The binder covers a surface of the target, an MPN domain-containing protein from Bacillaceae, made up of one side of a helix, two strands with their adjoining loops, and the N-terminal tail. It is a 125-residue nanobody that reaches this surface mainly through CDR3, and its residues are numbered sequentially rather than by an antibody scheme. All structures and effects described here come from computation, not from experiment.

Target sequence: MFRELRVPLNPDAGAAAAVNQKFDFYNKNVVYINRSVLNEIINHCREDLPYEACGLLSGQHGRNEMMWKIRSTEKSPTSFAMDMKQVSAALSGMKKLSQTMTGMYHSHPSAAPLPSRDDIRNFHDPAAAYFIISFANRKTSVKCFKIIDHKAFQVKFEVIR

Starting nanobody: DVQLVESGGGLVNPGGSLRLSCAASGRTFSDNVYGWFRQAPGKEREFVVAIDSGGDTDDAVSLEGRFTISRDNAKNTVYLQINSLRPEDTAVYYCASSEYYIDNVADPASQFEYWGQGTLVTVSS

The two are predicted to dock like this:
Amino acid sequence: MFRELRVPLNPDAGAAAAVNQKFDFYNKNVVYINRSVLNEIINHCREDLPYEACGLLSGQHGRNEMMWKIRSTEKSPTSFAMDMKQVSAALSGMKKLSQTMTGMYHSHPSAAPLPSRDDIRNFHDPAAAYFIISFANRKTSVKCFKIIDHKAFQVKFEVIR
Amino acid sequence: DVQLVESGGGLVNPGGSLRLSCAASGRTFSDNVYGWFRQAPGKEREFVVAIDSGGDTDDAVSLEGRFTISRDNAKNTVYLQINSLRPEDTAVYYCASSEYYIDNVADPASQFEYWGQGTLVTVSS
């Protein structure tokens, strides 16, 4: 349960160095999330079963301090699409609170907590924390990723008060 | 809320064995993750072992497999079996729980939401 996972890139030395530099730039610090926010995320995802749920995270100084529930325009156990009116409203709310978007989440009702090909393709913020909540195998699990140049890297995170 | 009460601590001889119990109260026991931590006098609390809702376990490598966690969902009880006891195992042992598993957490204690009061294990020298 408590292991750091980093999948090494197969080295072509020049290509590997460029990707590693970009990852190091966007992953300088441990990702933080407030315990209350993580609990809100999990409760939202649990309430939306058997469908995928989603939302945005915000805070100051790069910490995930507030959750913004976003309606999925798809009722699907295997996909989601964020309601863009609610996304726009959340971003405006973050500005009013002097917060920035620091992450997002979505759930996998039946799949492992790993981003799908579509998840990777559709997300374009390499600085943001990408949380996946899975209910596969009758357990609730959480993983965090950064998505950089259409590749997902699992990152460790700290739950704070 | 979840309440956790540890029992079974006491004085034991080196080389002996001891089983600690953690009685959990709460309606989601079968879905919970449980763990054991310990704190020796003058030291930081350290992770010992954890068990998820599916029965998969993870233990601290430095403890060389001497600590085994198990769960009995019918009794709402989690156990820690400690074998081949050494004086350095003297510590207060804490049961902990959470409603979810966090993979790749930076500090193992961050995984856990609820904590027991602890039970003292003393291994004579």

At the start, the binder's Tyr100 lies against the target's helix, hydrogen bonding to Arg35 and Asn39. The CDR3 residues that follow pair their backbone with the target's Thr140, Val142 and Phe157. Each trial makes one mutation in the incumbent, the best design so far, and is judged against it.

Trial 1 puts glycine in place of Ser110, a CDR3 residue that rests against the target's Val159 and makes a backbone hydrogen bond to Arg35. Predicted affinity rises, and Gly110 is carried forward. The bond to Arg35 survives, while the Val159 contact goes. Elsewhere, the binder's Glu99 gains a salt bridge and a backbone hydrogen bond to the target's Arg46, and the binder's Asp107 no longer sits near the like charge of the target's Glu158. Glycine's flexibility may let the loop settle more comfortably.

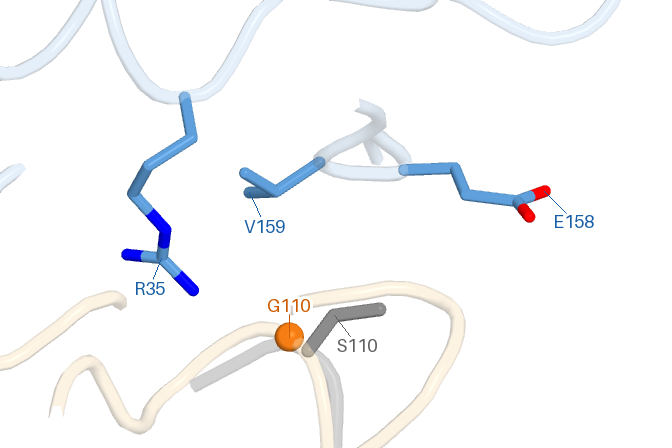
Glycine (orange) in place of Ser110 (gray), with the target's Arg35, Glu158 and Val159 in blue. Here and below, any dashes link polar atoms that lie close in one sampled model; the text follows the consensus of the predictions, so the two can differ.

Trial 2 tests threonine in place of Phe112, whose contact in the incumbent is a backbone hydrogen bond to the target's Arg35. The variant is a far poorer predicted binder and is dropped. It cannot be placed reliably on the target. Losing a backbone bond is not an obvious result of changing the side chain, so the ring may matter more for supporting the shape of CDR3.

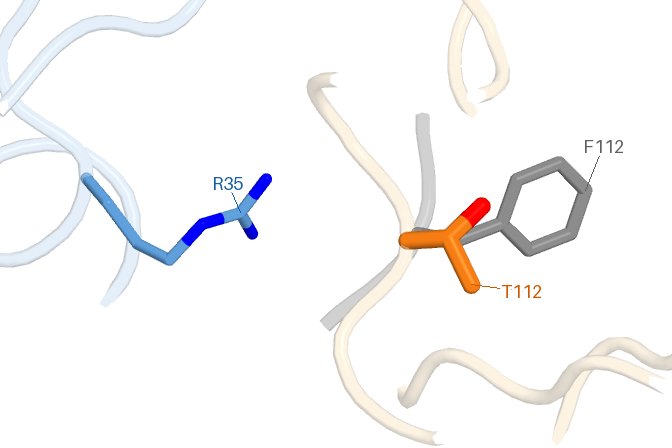
Threonine in place of Phe112, shown with the target's Arg35.

Trial 3 moves to CDR2, with asparagine in place of Gly54, which has no consistent contact with the target. Predicted affinity holds about level, and the incumbent stays. The new amide hydrogen bonds to the backbone of the target's Asn137, but a bond at the rim of the interface probably offers little over one to water.

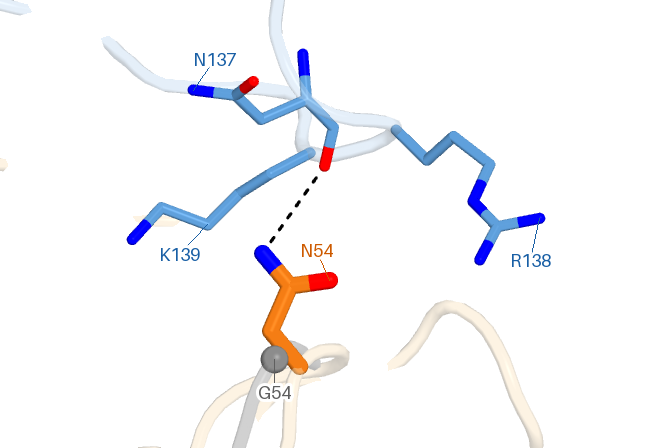
Asparagine in place of Gly54, near the target's Asn137, Arg138 and Lys139.

Trial 4 has phenylalanine in place of Tyr101. This CDR3 residue lies against the target's Lys139 and Ser141 and pairs its backbone with Thr140 and Val142. The result is a predicted gain, and Phe101 joins the incumbent. The backbone pairing and the Ser141 contact remain, and the ring now meets the target's Met1 instead of Lys139. The hydroxyl appears dispensable, though so small a rearrangement does not clearly explain the gain.

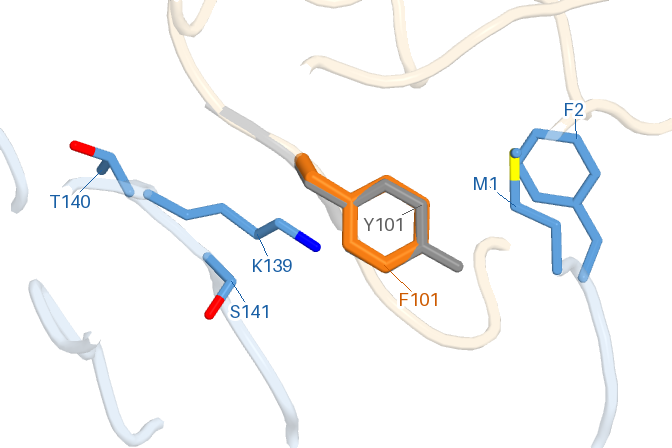
Phenylalanine in place of Tyr101, with the target's Met1, Phe2, Lys139, Thr140 and Ser141.

Trial 5 tries asparagine in place of Gly54 on this incumbent, where the glycine still makes no steady contact. The variant is predicted to bind about as well and is not kept. This time the asparagine only grazes the target's Asn137 and Lys139, and the binder's Pro108 picks up a contact with the target's Phe2. The hydrogen bond seen earlier seems not to be a dependable feature.

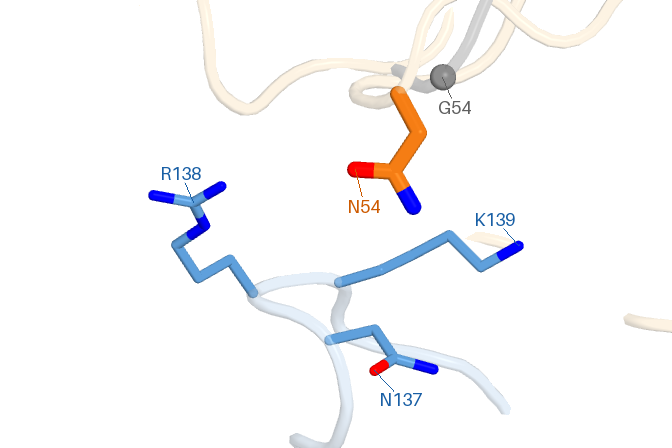
Asparagine in place of Gly54, beside the target's Asn137, Arg138 and Lys139.

Trial 6 restores serine in place of Gly110, which holds the target's Arg35 through its backbone. Predicted affinity falls, so glycine stays. Serine keeps that bond, rests against the target's Val159 and hydrogen bonds to its backbone. The added contacts do not account for the loss, but the result agrees with trial 1 and suggests that loop geometry counts for more here than a side chain does.

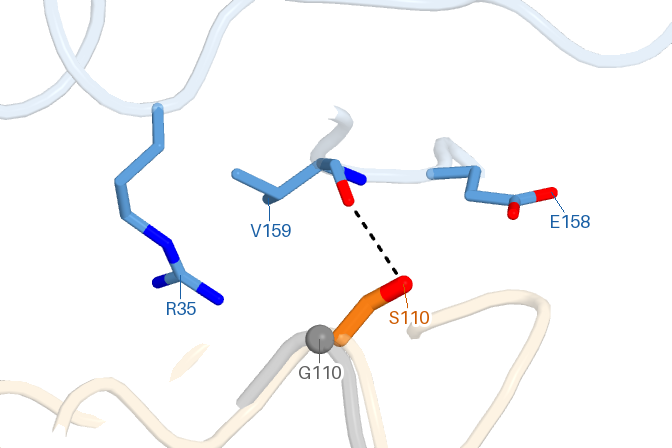
Serine in place of Gly110, with the target's Arg35, Glu158 and Val159.

Trial 7 puts glutamate in place of Phe101, whose ring touches the target's Met1 and Ser141 while its backbone pairs with Thr140 and Val142. There is no clear predicted gain or loss, and Phe101 remains. Glutamate preserves the pairing and the Ser141 contact but gives up Met1, and the binder's Asp103 loses a hydrogen bond to the target's Gln154. A ring is apparently not essential, perhaps because glutamate's methylene groups can also lie along Ser141.

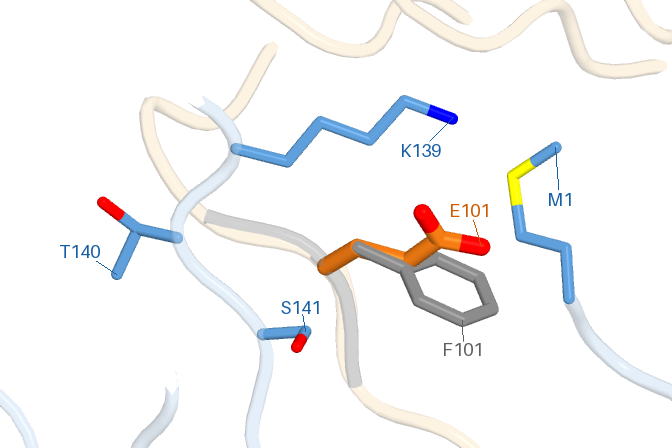
Glutamate in place of Phe101, with the target's Met1, Lys139, Thr140 and Ser141.

Trial 8 tests valine in place of Gln111, a CDR3 residue that only brushes the target's Phe2 and Arg35. This design is expected to be a much weaker binder and is discarded. No trustworthy complex emerges, and such light contacts do not explain why. One possibility is that a β-branched residue distorts the backbone between the binder's Gly110 and Phe112, both of which bond to Arg35.

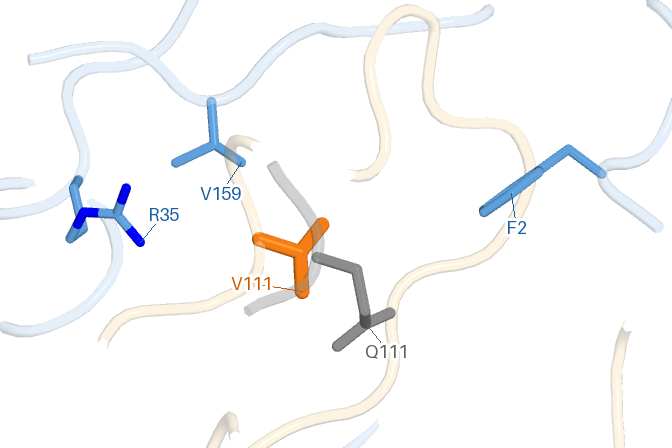
Valine in place of Gln111, with the target's Phe2, Arg35 and Val159.

Trial 9 introduces tryptophan in place of Asp103. The aspartate lies against the target's Lys143 and forms a salt bridge with it, hydrogen bonds to Gln154, and pairs its backbone with Val142. Predicted affinity falls steeply, and Asp103 is retained. The variant's position on the target is uncertain. A bulky, neutral indole cannot replace the salt bridge, and it probably crowds a site suited to a small acid.

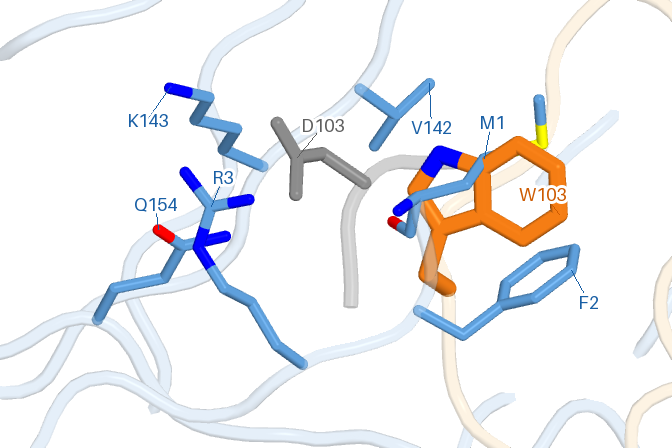
Tryptophan in place of Asp103, with the variant laid onto the earlier design's pose, near the target's Val142, Lys143 and Gln154.

Trial 10 places aspartate in place of Phe101, the residue that touches the target's Met1 and Ser141 and pairs with Thr140 and Val142. The outcome is a large predicted loss, and the mutation is rejected. No dependable binding arrangement is found. Since glutamate is tolerated, charge alone is an unlikely cause. Aspartate holds its carboxylate closer to the main chain and favors strand geometry less, so it may upset the backbone pairing.

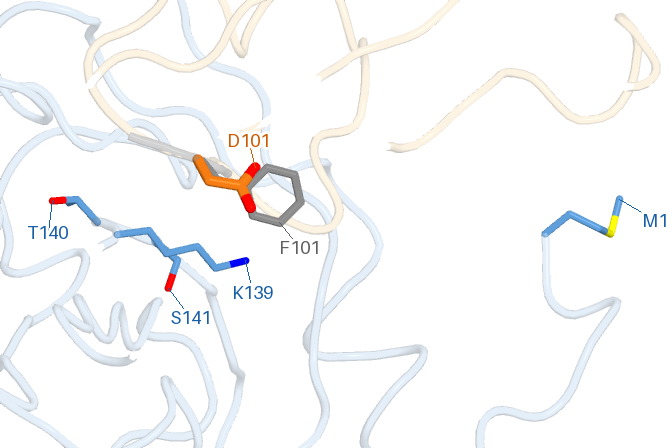
Aspartate in place of Phe101, with the target's Met1, Lys139, Thr140 and Ser141.

Trial 11 has aspartate in place of Asn104, which hydrogen bonds to the backbone of the target's Arg3 and Glu4 and lies against Arg3 and Lys156. The variant is predicted to bind worse, so Asn104 stays. Aspartate forms a salt bridge with Lys156 but loses the contacts with the N-terminal tail, and the binder's Asp103 loses its bond to the target's Gln154. An amide can donate hydrogen bonds where a carboxylate cannot, and the new salt bridge seemingly fails to compensate.

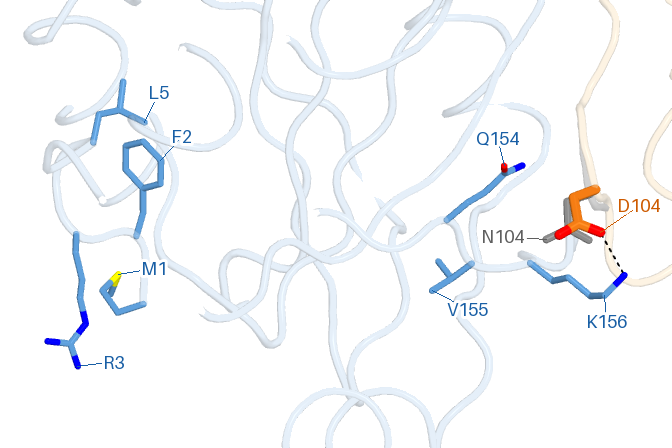
Aspartate in place of Asn104, with the target's Arg3, Gln154 and Lys156 among the surrounding residues.

Trial 12 tests glutamine in place of Ile102, which sits against the target's Leu38 and Phe157. Predicted affinity falls sharply, and the incumbent is unchanged. The model gives no credible placement for this variant. The likely cause is a polar amide pushed into a hydrophobic site, where it would give up water without finding partners.

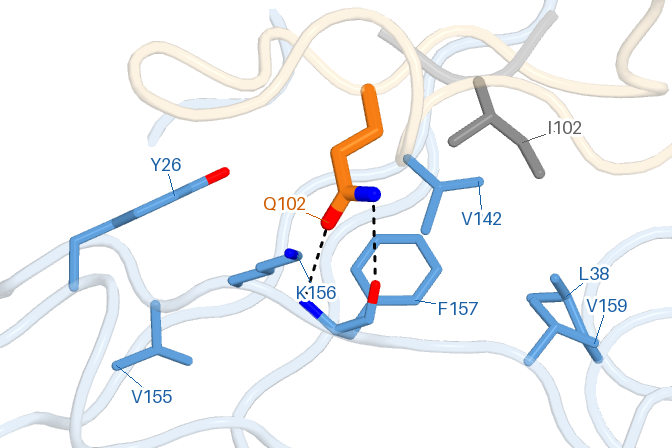
Glutamine in place of Ile102, with target residues including Leu38, Val142 and Phe157.

Trial 13 tests leucine in place of Ile102, at the same site against the target's Leu38 and Phe157. The variant is a better predicted binder and becomes the incumbent. Leucine keeps both contacts and also reaches the target's Val142, while the binder's Asn104 gains backbone pairing with Phe157. Leucine is as nonpolar as isoleucine but branches farther from the backbone, which appears to fit the site more fully.

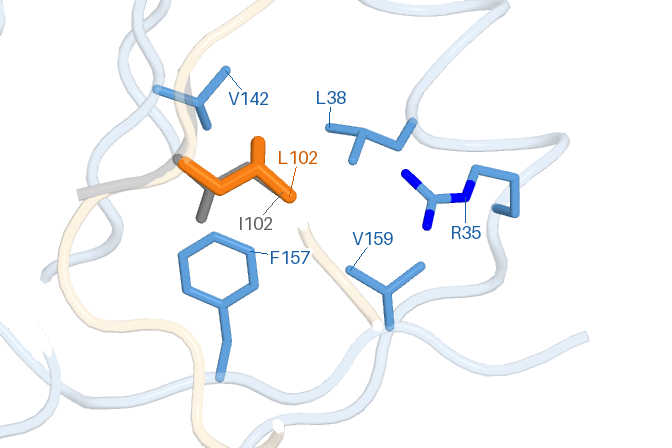
Leucine in place of Ile102, with target residues including Leu38, Val142 and Phe157.

Trial 14 returns to asparagine in place of Gly54, which still has no lasting target contact. Predicted affinity is essentially unchanged, and glycine stays. The asparagine skims the target's Asn137, Arg138 and Lys139, and the binder's Asp52 gains packing against Lys139. As before, position 54 seems too peripheral for this mutation to matter.

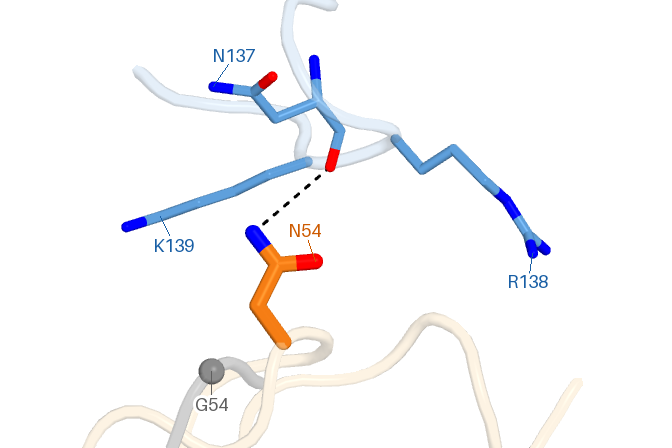
Asparagine in place of Gly54, alongside the target's Asn137, Arg138 and Lys139.

Trial 15 restores tyrosine in place of Phe101, which now lies against the target's Lys139 and Ser141 and still pairs with Thr140 and Val142. The two designs are comparable predicted binders, and Phe101 is kept. Tyrosine makes the same contacts, and the binder's Asp107, near the target's Glu158 in this incumbent, moves away from it. The advantage of phenylalanine in trial 4 may therefore depend on the rest of the loop.

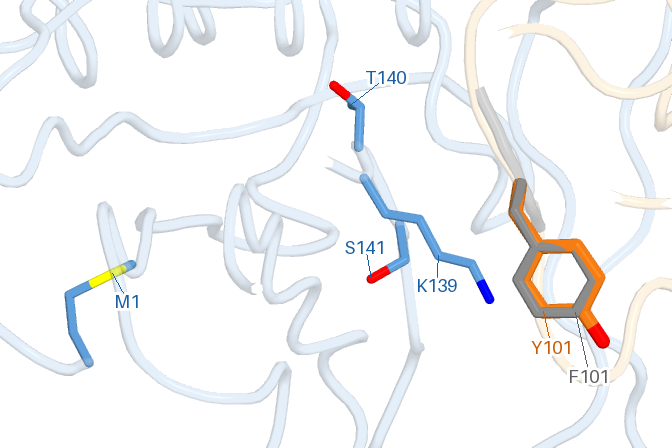
Tyrosine in place of Phe101, with the target's Met1, Lys139, Thr140 and Ser141.

Trial 16 puts leucine in place of Val105, a CDR3 residue in glancing contact with the target's Lys156, Phe157 and Val159. The variant is expected to be neither a stronger nor a weaker binder and is set aside. Leucine settles against Phe157, and the binder's Asn104 gains a hydrogen bond to the backbone of the target's Val155. There seems to be room for the larger side chain, but little reward for filling it.

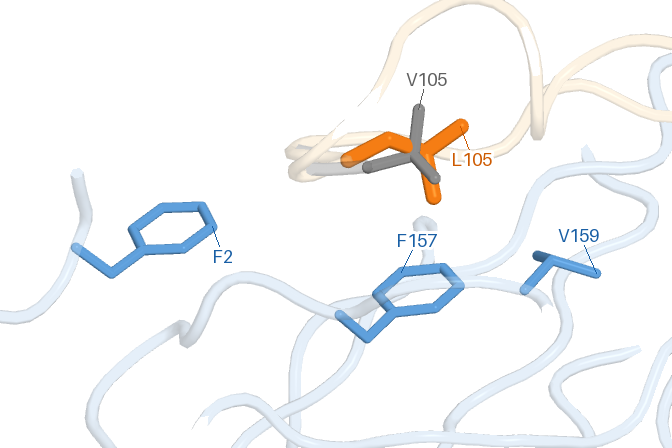
Leucine in place of Val105, with the target's Phe2, Phe157 and Val159.

Trial 17 has glutamine in place of Ala109, a CDR3 residue that makes only faint contact with the target's Arg35. Predicted affinity stays much the same, and alanine is retained. Glutamine's contact with Arg35 is just as faint, although the binder's Asn104 now touches the target's Arg3. The side chain probably points mostly into solvent.

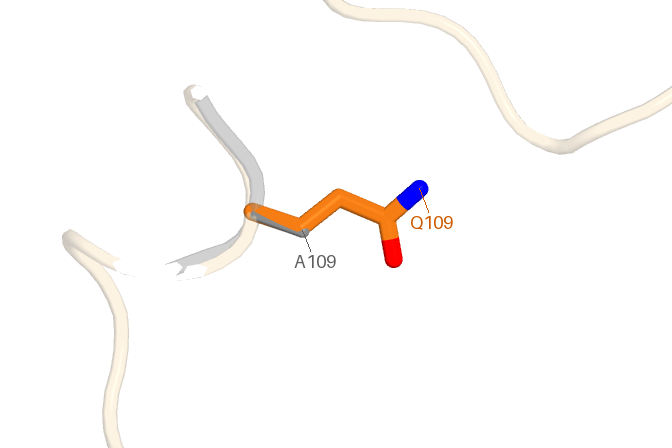
Glutamine in place of Ala109, with no target residue close enough to be drawn.

The best design overall is the one from trial 13, with phenylalanine in place of Tyr101, leucine in place of Ile102 and glycine in place of Ser110. It is predicted to bind far better than the starting nanobody, though its modelled interface is only moderately confident.

Final nanobody: DVQLVESGGGLVNPGGSLRLSCAASGRTFSDNVYGWFRQAPGKEREFVVAIDSGGDTDDAVSLEGRFTISRDNAKNTVYLQINSLRPEDTAVYYCASSEYFLDNVADPAGQFEYWGQGTLVTVSS

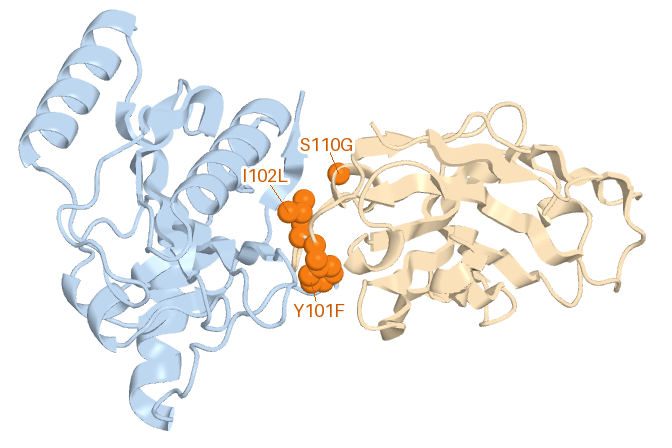
The final complex, with the target in pale blue, the binder in pale orange and the side chains that differ from the start as orange spheres.

Against this target, the predictions favor a CDR3 that pairs its backbone with the target's Thr140, Val142 and Phe157, using binder positions 101, 103, 104 and 106. Position 102 needs a hydrophobic side chain for the target's Leu38, Val142 and Phe157, and leucine is the best of those tried. Position 103 suits a small acid facing the target's Lys143 and Gln154, and position 104 prefers asparagine to aspartate. Position 101 accepts phenylalanine, tyrosine or glutamate. Near the target's Arg35, the favored run is Gly110, Gln111 and Phe112. The binder's Tyr100 on the helix and its Asp52 salt bridge to the target's Lys139 persist in the final model, but neither is tested by mutation.

The largest predicted losses, and so the choices to avoid, are aspartate at 101, glutamine at 102, tryptophan at 103, valine at 111 and threonine at 112. The larger side chains tried at 54, 105 and 109 bring no predicted benefit. Added contacts alone are a poor guide here, and the predictions favor mutations that fill the hydrophobic site while leaving the backbone pairing intact.